The binder covered a largely helical surface of a SufE family protein from Bacteroidales, where exposed leucine, methionine and aromatic side chains lay among polar and charged groups.

Target sequence: MSLIDEREAEIIEEFSFSDDWLDIYQLIIDKGNDGAGIDARYKDDSHLIEGCQSKVWVNAEMVDGKVYYQGESNTEIVNGIVSILVYILSGNEPQDILDAKLTFIDKIGLQEHLTPTRSNGMLAMIKQMRLYAMAFAAQQQK

Starting binder, a 74-residue miniprotein: QSLLEFLLEMGGDSPEFEQVAEALLNNNLTAKELEQLRSEVKKSKDMSKEDKSLLLQLIKINIPIAKREEAAQQ

This is the structural model for those sequences.
């Protein structure tokens, strides 16, 4: 069972406390507030991702063959979403990140309850994080 | 699943898209070569806006990686 699978299961269990989307929405916001955010030096146009209506900054570094993300948004719900993604994906080999199914998205209700604009923004965040992993995996193969 | 297969699933099927994708994934491009490739992708007539956007994002990610490697080699 990979670290990604373990962290997804932890998130899914933690979010199982309620069937009320308002409670789930608030927990997402709390995850953002408890997150480390992104170092201010990366809060520039080059780290803004495309396809999000909110401002979302993402950076990634590879240390000892594992990818570590930082992410932050100027809106509370999107900041929560990127913080959860950072938690699940950081500390993993690039190929494991690329292979991840991210089943938590459906299981905690994000796909059902997010507006189309926010859902597209979440997919853009995942796309960007996968592009980082792809670049690092390619680097390792050279 | 190969890196090229992941990228082709995210993007398009044009020969130019695949050629650029393969260069990014398989070649050791310098930061200067990546900047030149970015310009060529922006000017392309043979790719959709969506395919260009995907490649431009990947190029943008690769430039600081290439700069770090070049600095480490002196």
């Amino acid at each position: 069972m990979s670290l990604i699978d373990e962290r997804e299961a932890e998130i899914i269990e933690e979010f199982s406390f309620s069937d009320d989307w308002l409670d789930i929405y608030q927990l997402i916001i709390d995850k953002g507030n408890d997150g480390a955010g992104i170092d201010a030096r990366y809060k520039d146009d080059s780290h803004l991702i495309e396809g999000c209506q909110s401002k979302v900054w993402v950076n990634a570094e590879m240390v000892d063959g594992k990818v570590y993300y930082q992410g932050e948004s100027n809106t509370e719900i999107v900041n929560g979403i990127v913080s959860i993604l950072v938690y699940i994906l950081s500390g993993n080999e690039p190929q494991d990140i690329l292979d991840a199914k991210l089943t938590f998205i459906d299981k905690i209700g994000l796909q059902e309850h997010l507006t189309p604009t926010r859902s597209n923004g979440m997919l853009a965040m995942i796309k960007q994080m996968r592009l980082y992993a792809m670049a690092f995996a390619a680097q390792q193969q050279k | 699943q190969s890196l090229l297969e992941f990228l082709l699933e995210m993007g398009g099927d044009s020969p130019e898209f695949e050629q650029v994708a393969e260069a990014l994934l398989n070649n050791n491009l310098t930061a200067k070569e990546l900047e030149q490739l970015r310009s060529e992708v922006k000017k392309s007539k043979d790719m959709s806006k969506e395919d260009k956007s995907l490649l431009l994002q990947l190029i943008k990610i690769n430039i600081p990686i290439a700069k770090r490697e070049e600095a480490a080699q002196q």

All structures and outcomes were computed rather than measured, with each change judged from a predicted interface.

At the start, the binder's first helix lay against target Leu98, Leu131 and Met134. Its second helix and the following loop reached target Met134 and Lys142, and its fourth helix ran from target Glu50 past Leu131 to Phe136 and Gln139. Each candidate was made from, and compared with, the best design so far, called the reference.

The first candidate modeled was Pro64 to Ile, and it appeared to enhance binding. The proline, in the fourth helix, had made no steady contact, whereas isoleucine rested against target Ser46. Binder Arg68 gained hydrogen bonds to target His47 and Asn59, binder Gln57 shifted from target Leu131 to Glu50, and binder Ser53 lost its bond to that glutamate. Proline cannot donate a helical hydrogen bond, so its removal may have helped seat the helix. This candidate became the reference.

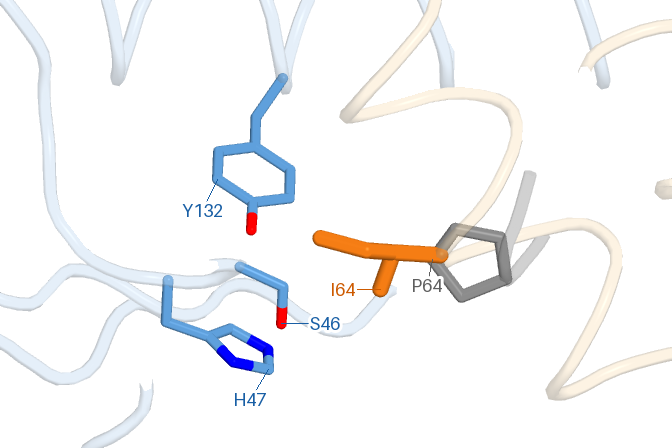
Pro64 to Ile near target Ser46, His47 and Tyr132, with the old side chain gray, the new one orange and target residues blue. The close-ups each come from a single predicted structure, whose polar contacts are dashed; only those that persist from model to model count as bonds in the text.

Gln57 to Asp was, by prediction, probably a neutral change. It traded packing against target Glu50 for a salt bridge with target Lys127, perhaps an even exchange, and was not kept.

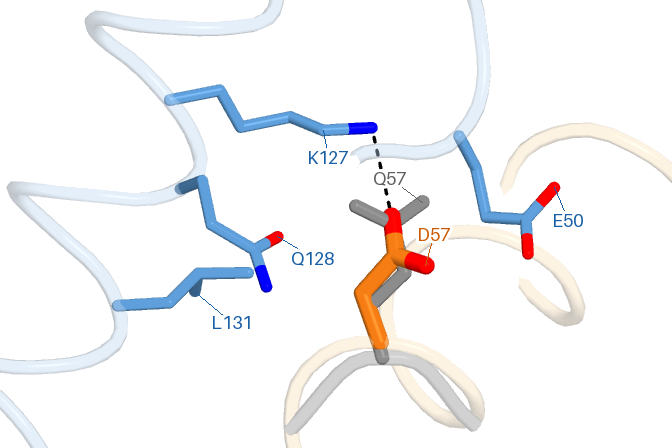
Gln57 to Asp among target Glu50, Lys127, Gln128 and Leu131.

In the next candidate, Leu24 to Phe sharply lowered predicted binding. This second-helix position lost its backbone hydrogen bond to target Lys142, and neighboring binder Leu25 left target Met134. Since the leucine had bonded through its backbone, the larger ring probably acted indirectly, by disturbing the binder's own packing.

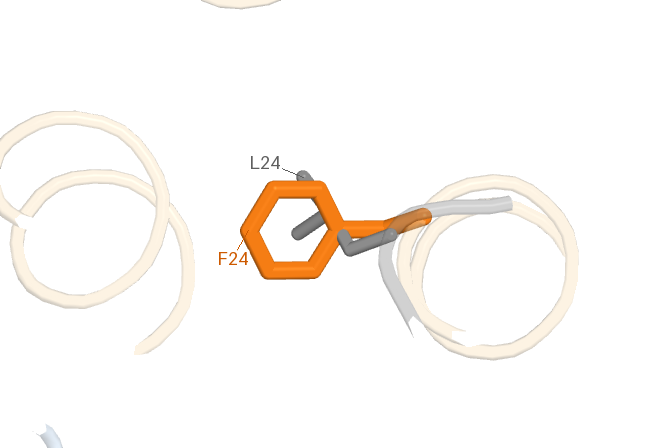
Leu24 to Phe, with no target residue near enough to be drawn.

Once Ile65 to Arg was in the sequence, expected affinity was far lower. Arginine still lay against target Phe136, as isoleucine had, but binder Leu24 and Asn27 lost their backbone bonds to target Lys142, and binder Leu25 lost target Met134. A long, charged side chain at this aromatic patch may have displaced the second helix and its loop.

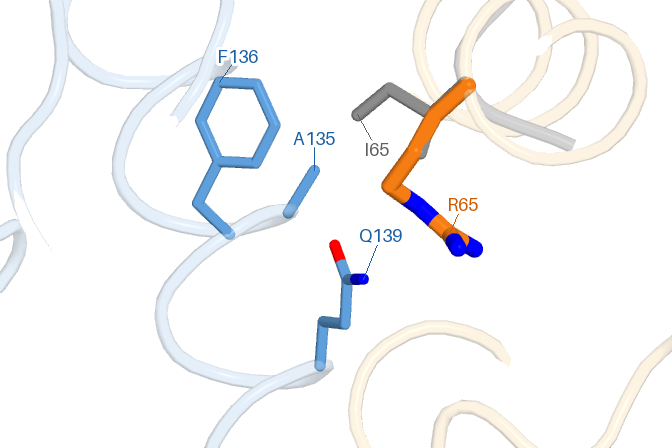
Ile65 to Arg beside target Ala135, Phe136 and Gln139.

The thing to know about Phe6 to Tyr, Asn27 to Glu and Glu69 to Ile was that together they strengthened the modeled interaction. Tyrosine kept the ring's contact with target Leu98 and added hydrogen bonds to target Gln95 and Asp99, as suits a hydroxyl at the polar edge of a hydrophobic patch. Binder Glu27 retained the backbone bond to target Lys142. Binder Ile69 gave up a hydrogen bond and only grazed target Gln139, against which binder Ile65 now packed. No change could be credited alone, and all three entered the reference.

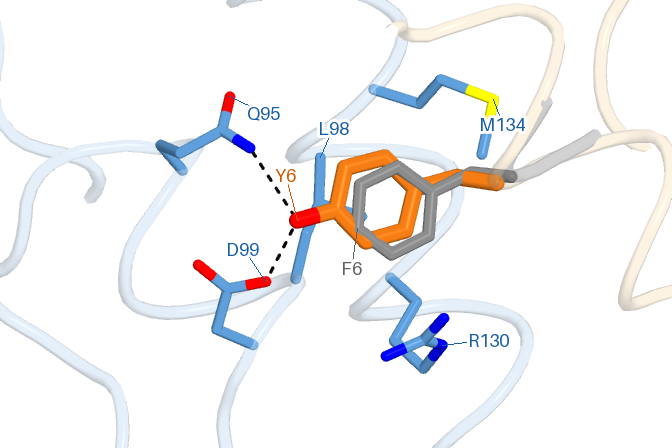
Phe6 to Tyr with target Gln95, Leu98 and Asp99.

Following Gln57 to Tyr, the binder was predicted to bind more weakly. Tyrosine kept the contact with target Glu50, bonded to its backbone and reached target Gln128 and Leu131. However, binder Lys60 lost its salt bridge to target Glu50, which may have cost more than the ring supplied.

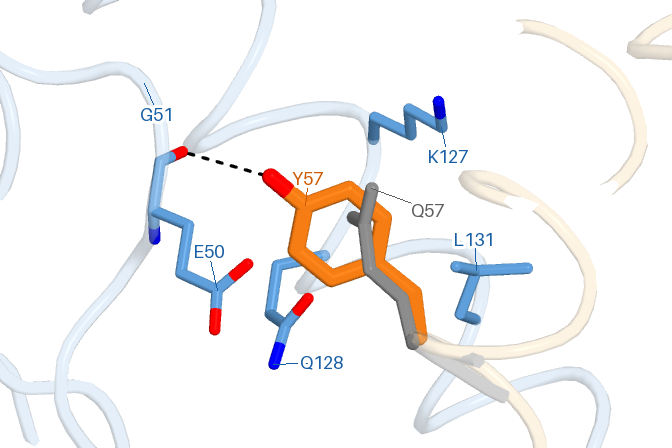
Gln57 to Tyr near target Glu50, Gln128 and Leu131.

Leu3 to Val, Tyr6 to Phe and Ile64 to Val were modeled together and appeared to impair binding. Leucine had spanned target Met134, Ala137, Ala138 and Gln141, but valine reached only the methionine. Phenylalanine lacked the hydrogen bonds to target Gln95 and Asp99, and binder Val64 scarcely reached target Ser46 and His47. Each change removed atoms from the interface, so any could have contributed.

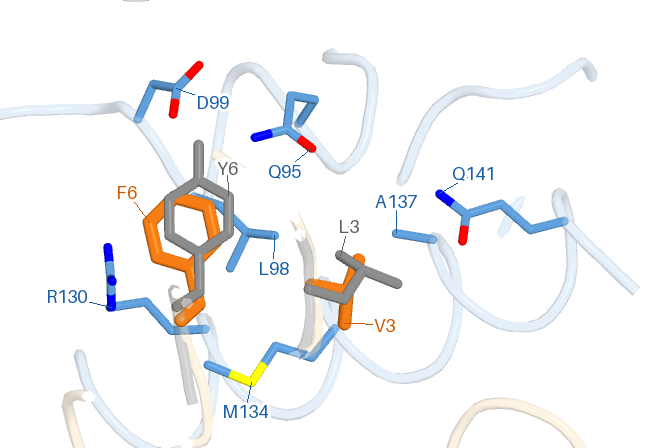
Tyr6 to Phe and Leu3 to Val with target Gln95, Asp99, Met134, Ala137 and Gln141.

The prediction for Ile65 to Val read as probably neutral. Valine preserved the contacts with target Phe136 and Gln139, suggesting that a smaller branched hydrophobic group sufficed. The reference kept isoleucine.

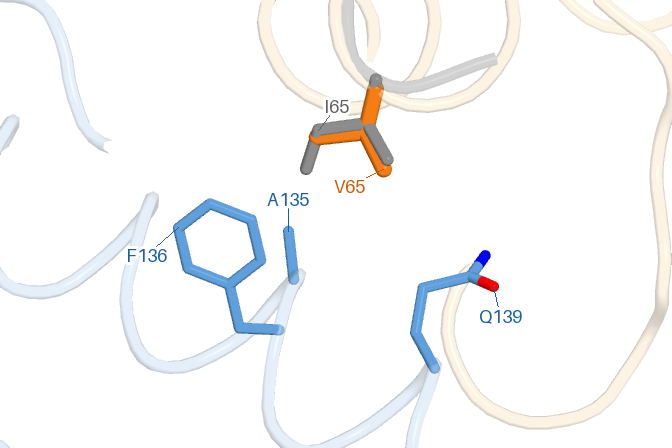
Ile65 to Val beside target Ala135, Phe136 and Gln139.

Earlier in the same helix, Leu54 to Phe lowered computed binding. The ring kept target Leu131 and added target Lys127, but binder Met10 lost that lysine. Binder Tyr6 and Leu25 also lost packing against target Gln95 and Met134, respectively. The extra bulk seemed to gain contact at the expense of other residues.

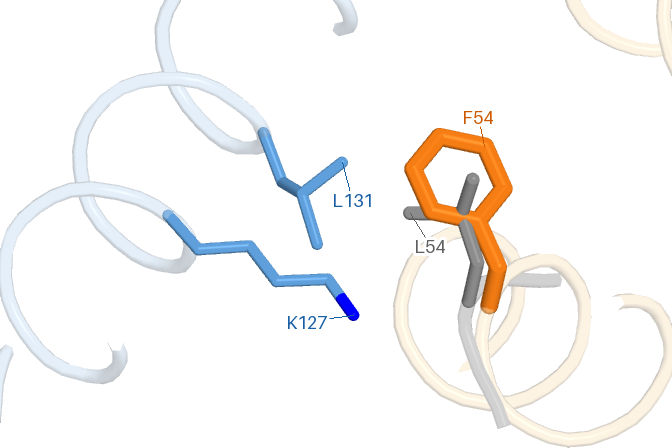
Leu54 to Phe beside target Lys127 and Leu131.

With Leu7 to Phe, Leu54 to Asn and Ile69 to Leu in place, predicted affinity was lower. Binder Phe7 touched target Leu131 as well as Met134, while binder Leu25 lost the methionine. Binder Asn54 exchanged packing on target Leu131 for a hydrogen bond to target Lys127, and position 69 remained peripheral. Crowding or lost hydrophobic cover was plausible, but the two could not be separated.

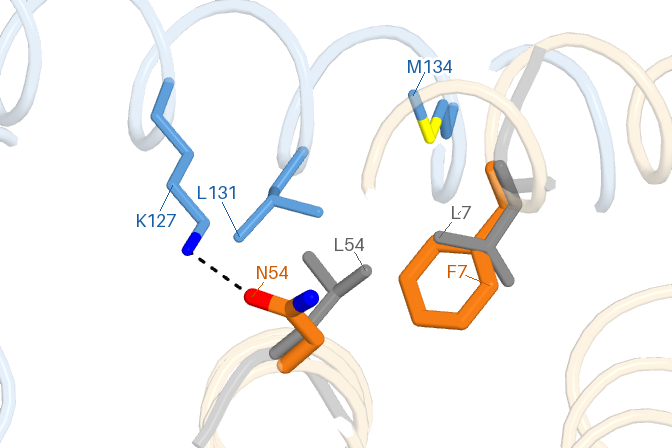
Leu7 to Phe and Leu54 to Asn with target Lys127, Leu131 and Met134.

The main point about Met10 to Phe, Glu27 to Asp and Lys60 to Tyr was that they jointly weakened the predicted interaction. Binder Phe10 added target Arg130 and Met134 to its contacts, and binder Asp27 kept the backbone bond. Binder Tyr60 still touched target Ser46 but lost lysine's salt bridge to target Glu50 and its bonds to the backbone of target Asp45 and Leu48. Binder Leu25, Leu58 and Ile64 also lost packing, and these losses apparently outweighed the gains.

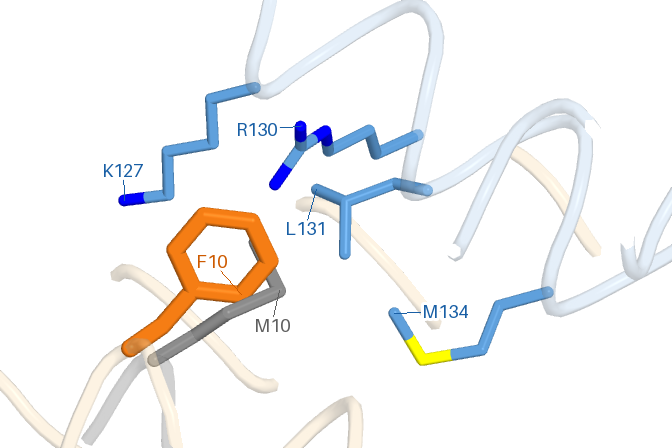
Met10 to Phe among target Lys127, Arg130, Leu131 and Met134.

After Tyr6 to Arg, the binder was expected to bind about as strongly as before. Arginine still bonded to target Gln95 and lay against Leu98, and it formed a salt bridge with target Asp99, although binder Met10 lost target Lys127. Its aliphatic stem and polar tip seemed to stand in for ring and hydroxyl. Tyrosine stayed in the reference.

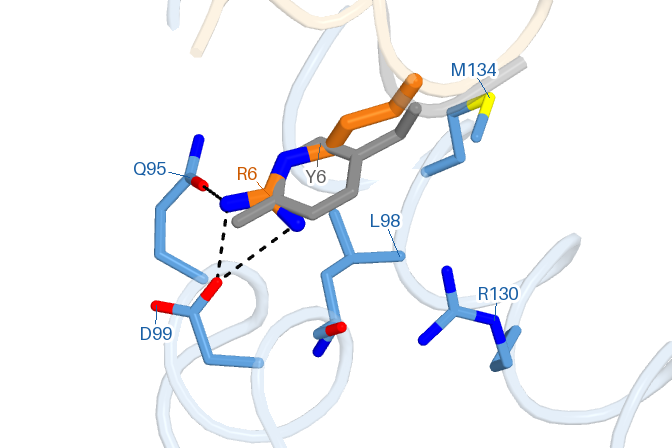
Tyr6 to Arg with target Gln95, Leu98 and Asp99.

Tyr6 to Arg was then modeled with Glu27 to Lys and Ile65 to Val, and the combination appeared to leave binding unaffected. Arginine and valine made the same contacts as they had singly, while binder Met10 lost target Leu131. Position 27 kept its bond to target Lys142 despite the charge reversal, as expected of a backbone interaction. None of these changes was kept.

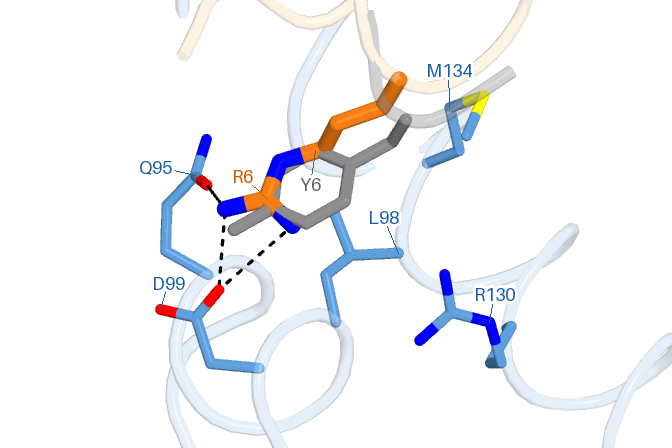
Tyr6 to Arg near target Gln95, Leu98, Asp99, Arg130 and Met134.

Leu7 to Gln gave, by prediction, probably a much worse binder. Leucine had rested on target Met134, whereas glutamine found no steady partner. Binder Leu3 also lost target Ala137 and Gln141, and binder Tyr6 lost its bond to target Gln95. A polar amide at this hydrophobic contact seemed to loosen much of the first helix.

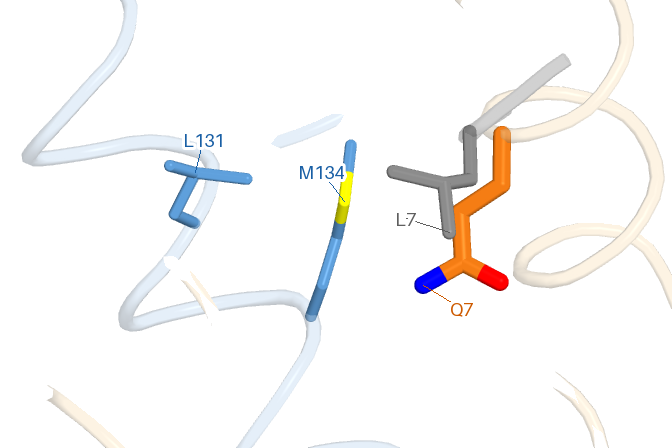
Leu7 to Gln beside target Leu131 and Met134.

At the end of the second helix, Asn26 to Thr kept predicted binding steady. Both residues merely brushed target Lys142, so there was presumably little to gain or lose, and asparagine remained.

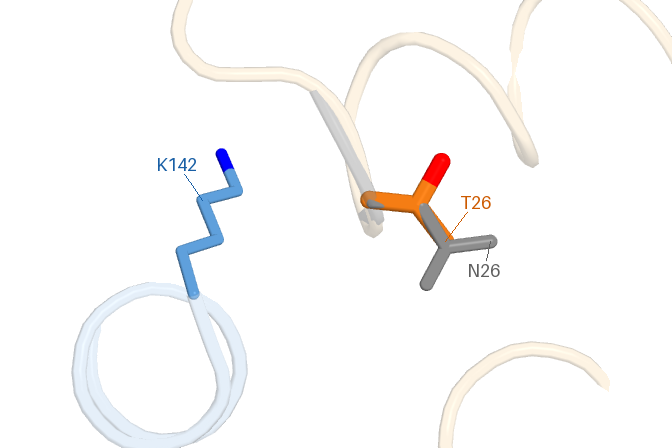
Asn26 to Thr near target Lys142.

Once Leu24 to Phe was introduced again, now into the updated reference, computed affinity was lower. The backbone bond to target Lys142 survived this time, so its loss could not explain both results. Binder Leu25 again left target Met134, and binder Tyr6 and Leu58 lost packing too, consistent with the ring shifting the helices.

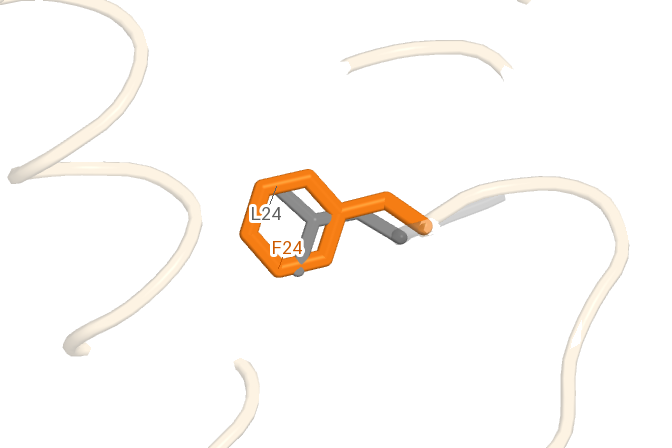
Leu24 to Phe in the updated reference, with no target residue close enough to show.

The finding for Glu27 to Ser, Asn28 to Lys and Leu58 to Tyr was that they left the modeled interaction about as strong. Both loop positions kept their contacts with target Lys142, and binder Tyr58 extended from target Leu131 to Met134 and Ala135. The broader contact brought no evident benefit in this combination, and the reference stood.

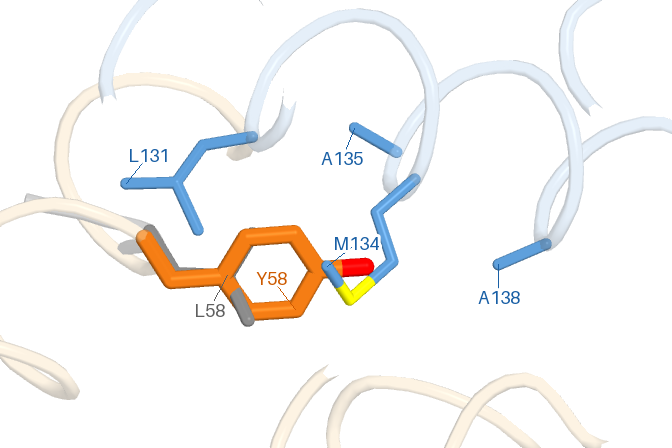
Leu58 to Tyr with target Leu131, Met134, Ala135 and Ala138.

Following Glu27 to Ile, Lys60 to Arg and Arg68 to Leu, the binder was predicted to bind far more weakly. Position 27 kept its backbone bond. Binder Arg60 held target Ser46 and Leu48 but lost target Asp45 and Glu50, while binder Leu68 could not replace arginine's hydrogen bonds to target His47, Asn59 and the Ala60 backbone. These polar losses were the likely cause, though neither position was tested alone.

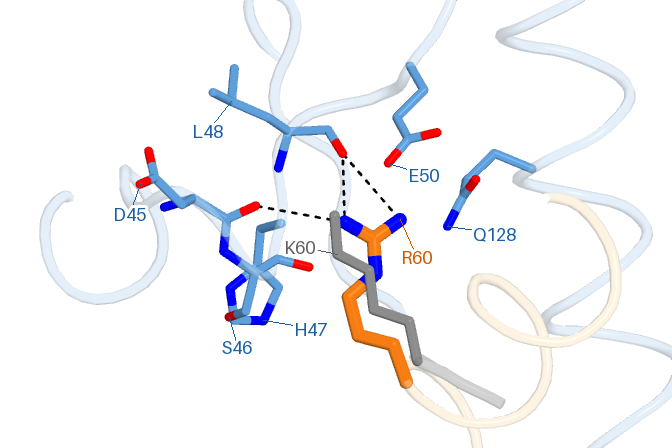
Lys60 to Arg near target Asp45, Ser46, Leu48 and Glu50.

Gln1 to Tyr, Asn28 to Gln and Ile65 to Glu were modeled together and appeared to impair binding severely. Position 1 remained at the fringe, and position 28 traded contact with target Lys142 for a hydrogen bond to target Gln139. Binder Glu65 hardly touched target Phe136, where isoleucine had packed, and binder Arg68 lost its hydrogen bonds. Given the earlier result with arginine, charge at position 65 was the likeliest cause.

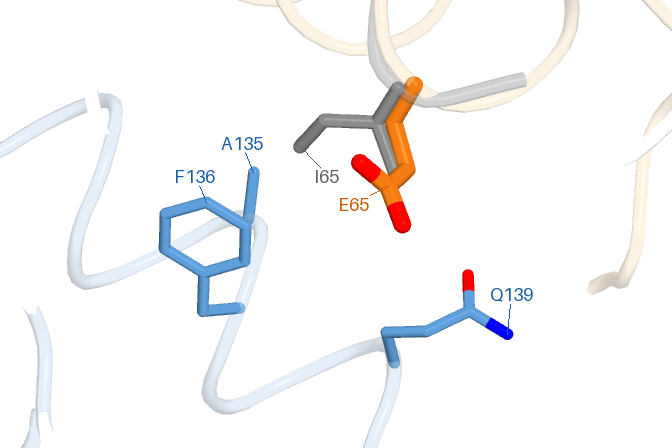
Ile65 to Glu beside target Ala135, Phe136 and Gln139.

The best design overall was therefore the fifth candidate, which carried Phe6 to Tyr, Asn27 to Glu, Pro64 to Ile and Glu69 to Ile and was predicted to bind far better than the starting design.

Final sequence: QSLLEYLLEMGGDSPEFEQVAEALLNENLTAKELEQLRSEVKKSKDMSKEDKSLLLQLIKINIIIAKRIEAAQQ

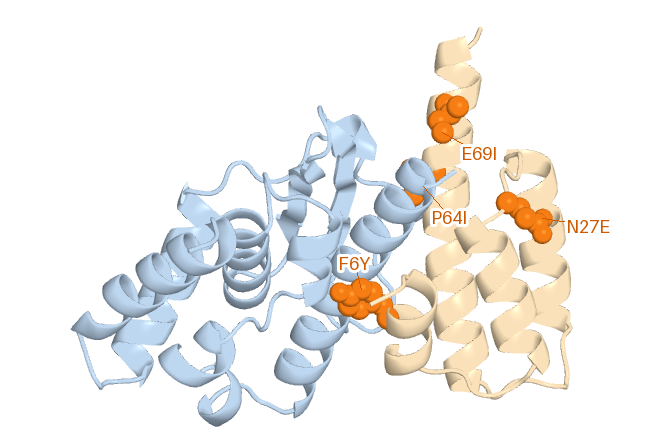
The final complex, with the target pale blue, the binder pale orange and side chains that differ from the start as orange spheres.

The predictions favored a hydrophobic center, with binder Leu3, Leu7, Met10, Leu25, Leu54, Leu58 and Ile61 covering target Leu131 and Met134. They also favored isoleucine over proline at binder position 64, and isoleucine or valine at 65 against target Phe136. At the rim they favored specific polar partners: Tyr or Arg at binder position 6 for target Gln95 and Asp99, Lys at 60 for target Glu50 and the nearby backbone, and Arg at 68 for target His47 and Asn59. Binder position 27, which bonded through its backbone, accepted varied side chains.

The predictions disfavored polar glutamine at binder position 7, charge at 65, and aromatic bulk at 24, 54 and 57. A larger side chain often touched more of the target without improving modeled binding, so a new contact had to be weighed against those lost elsewhere.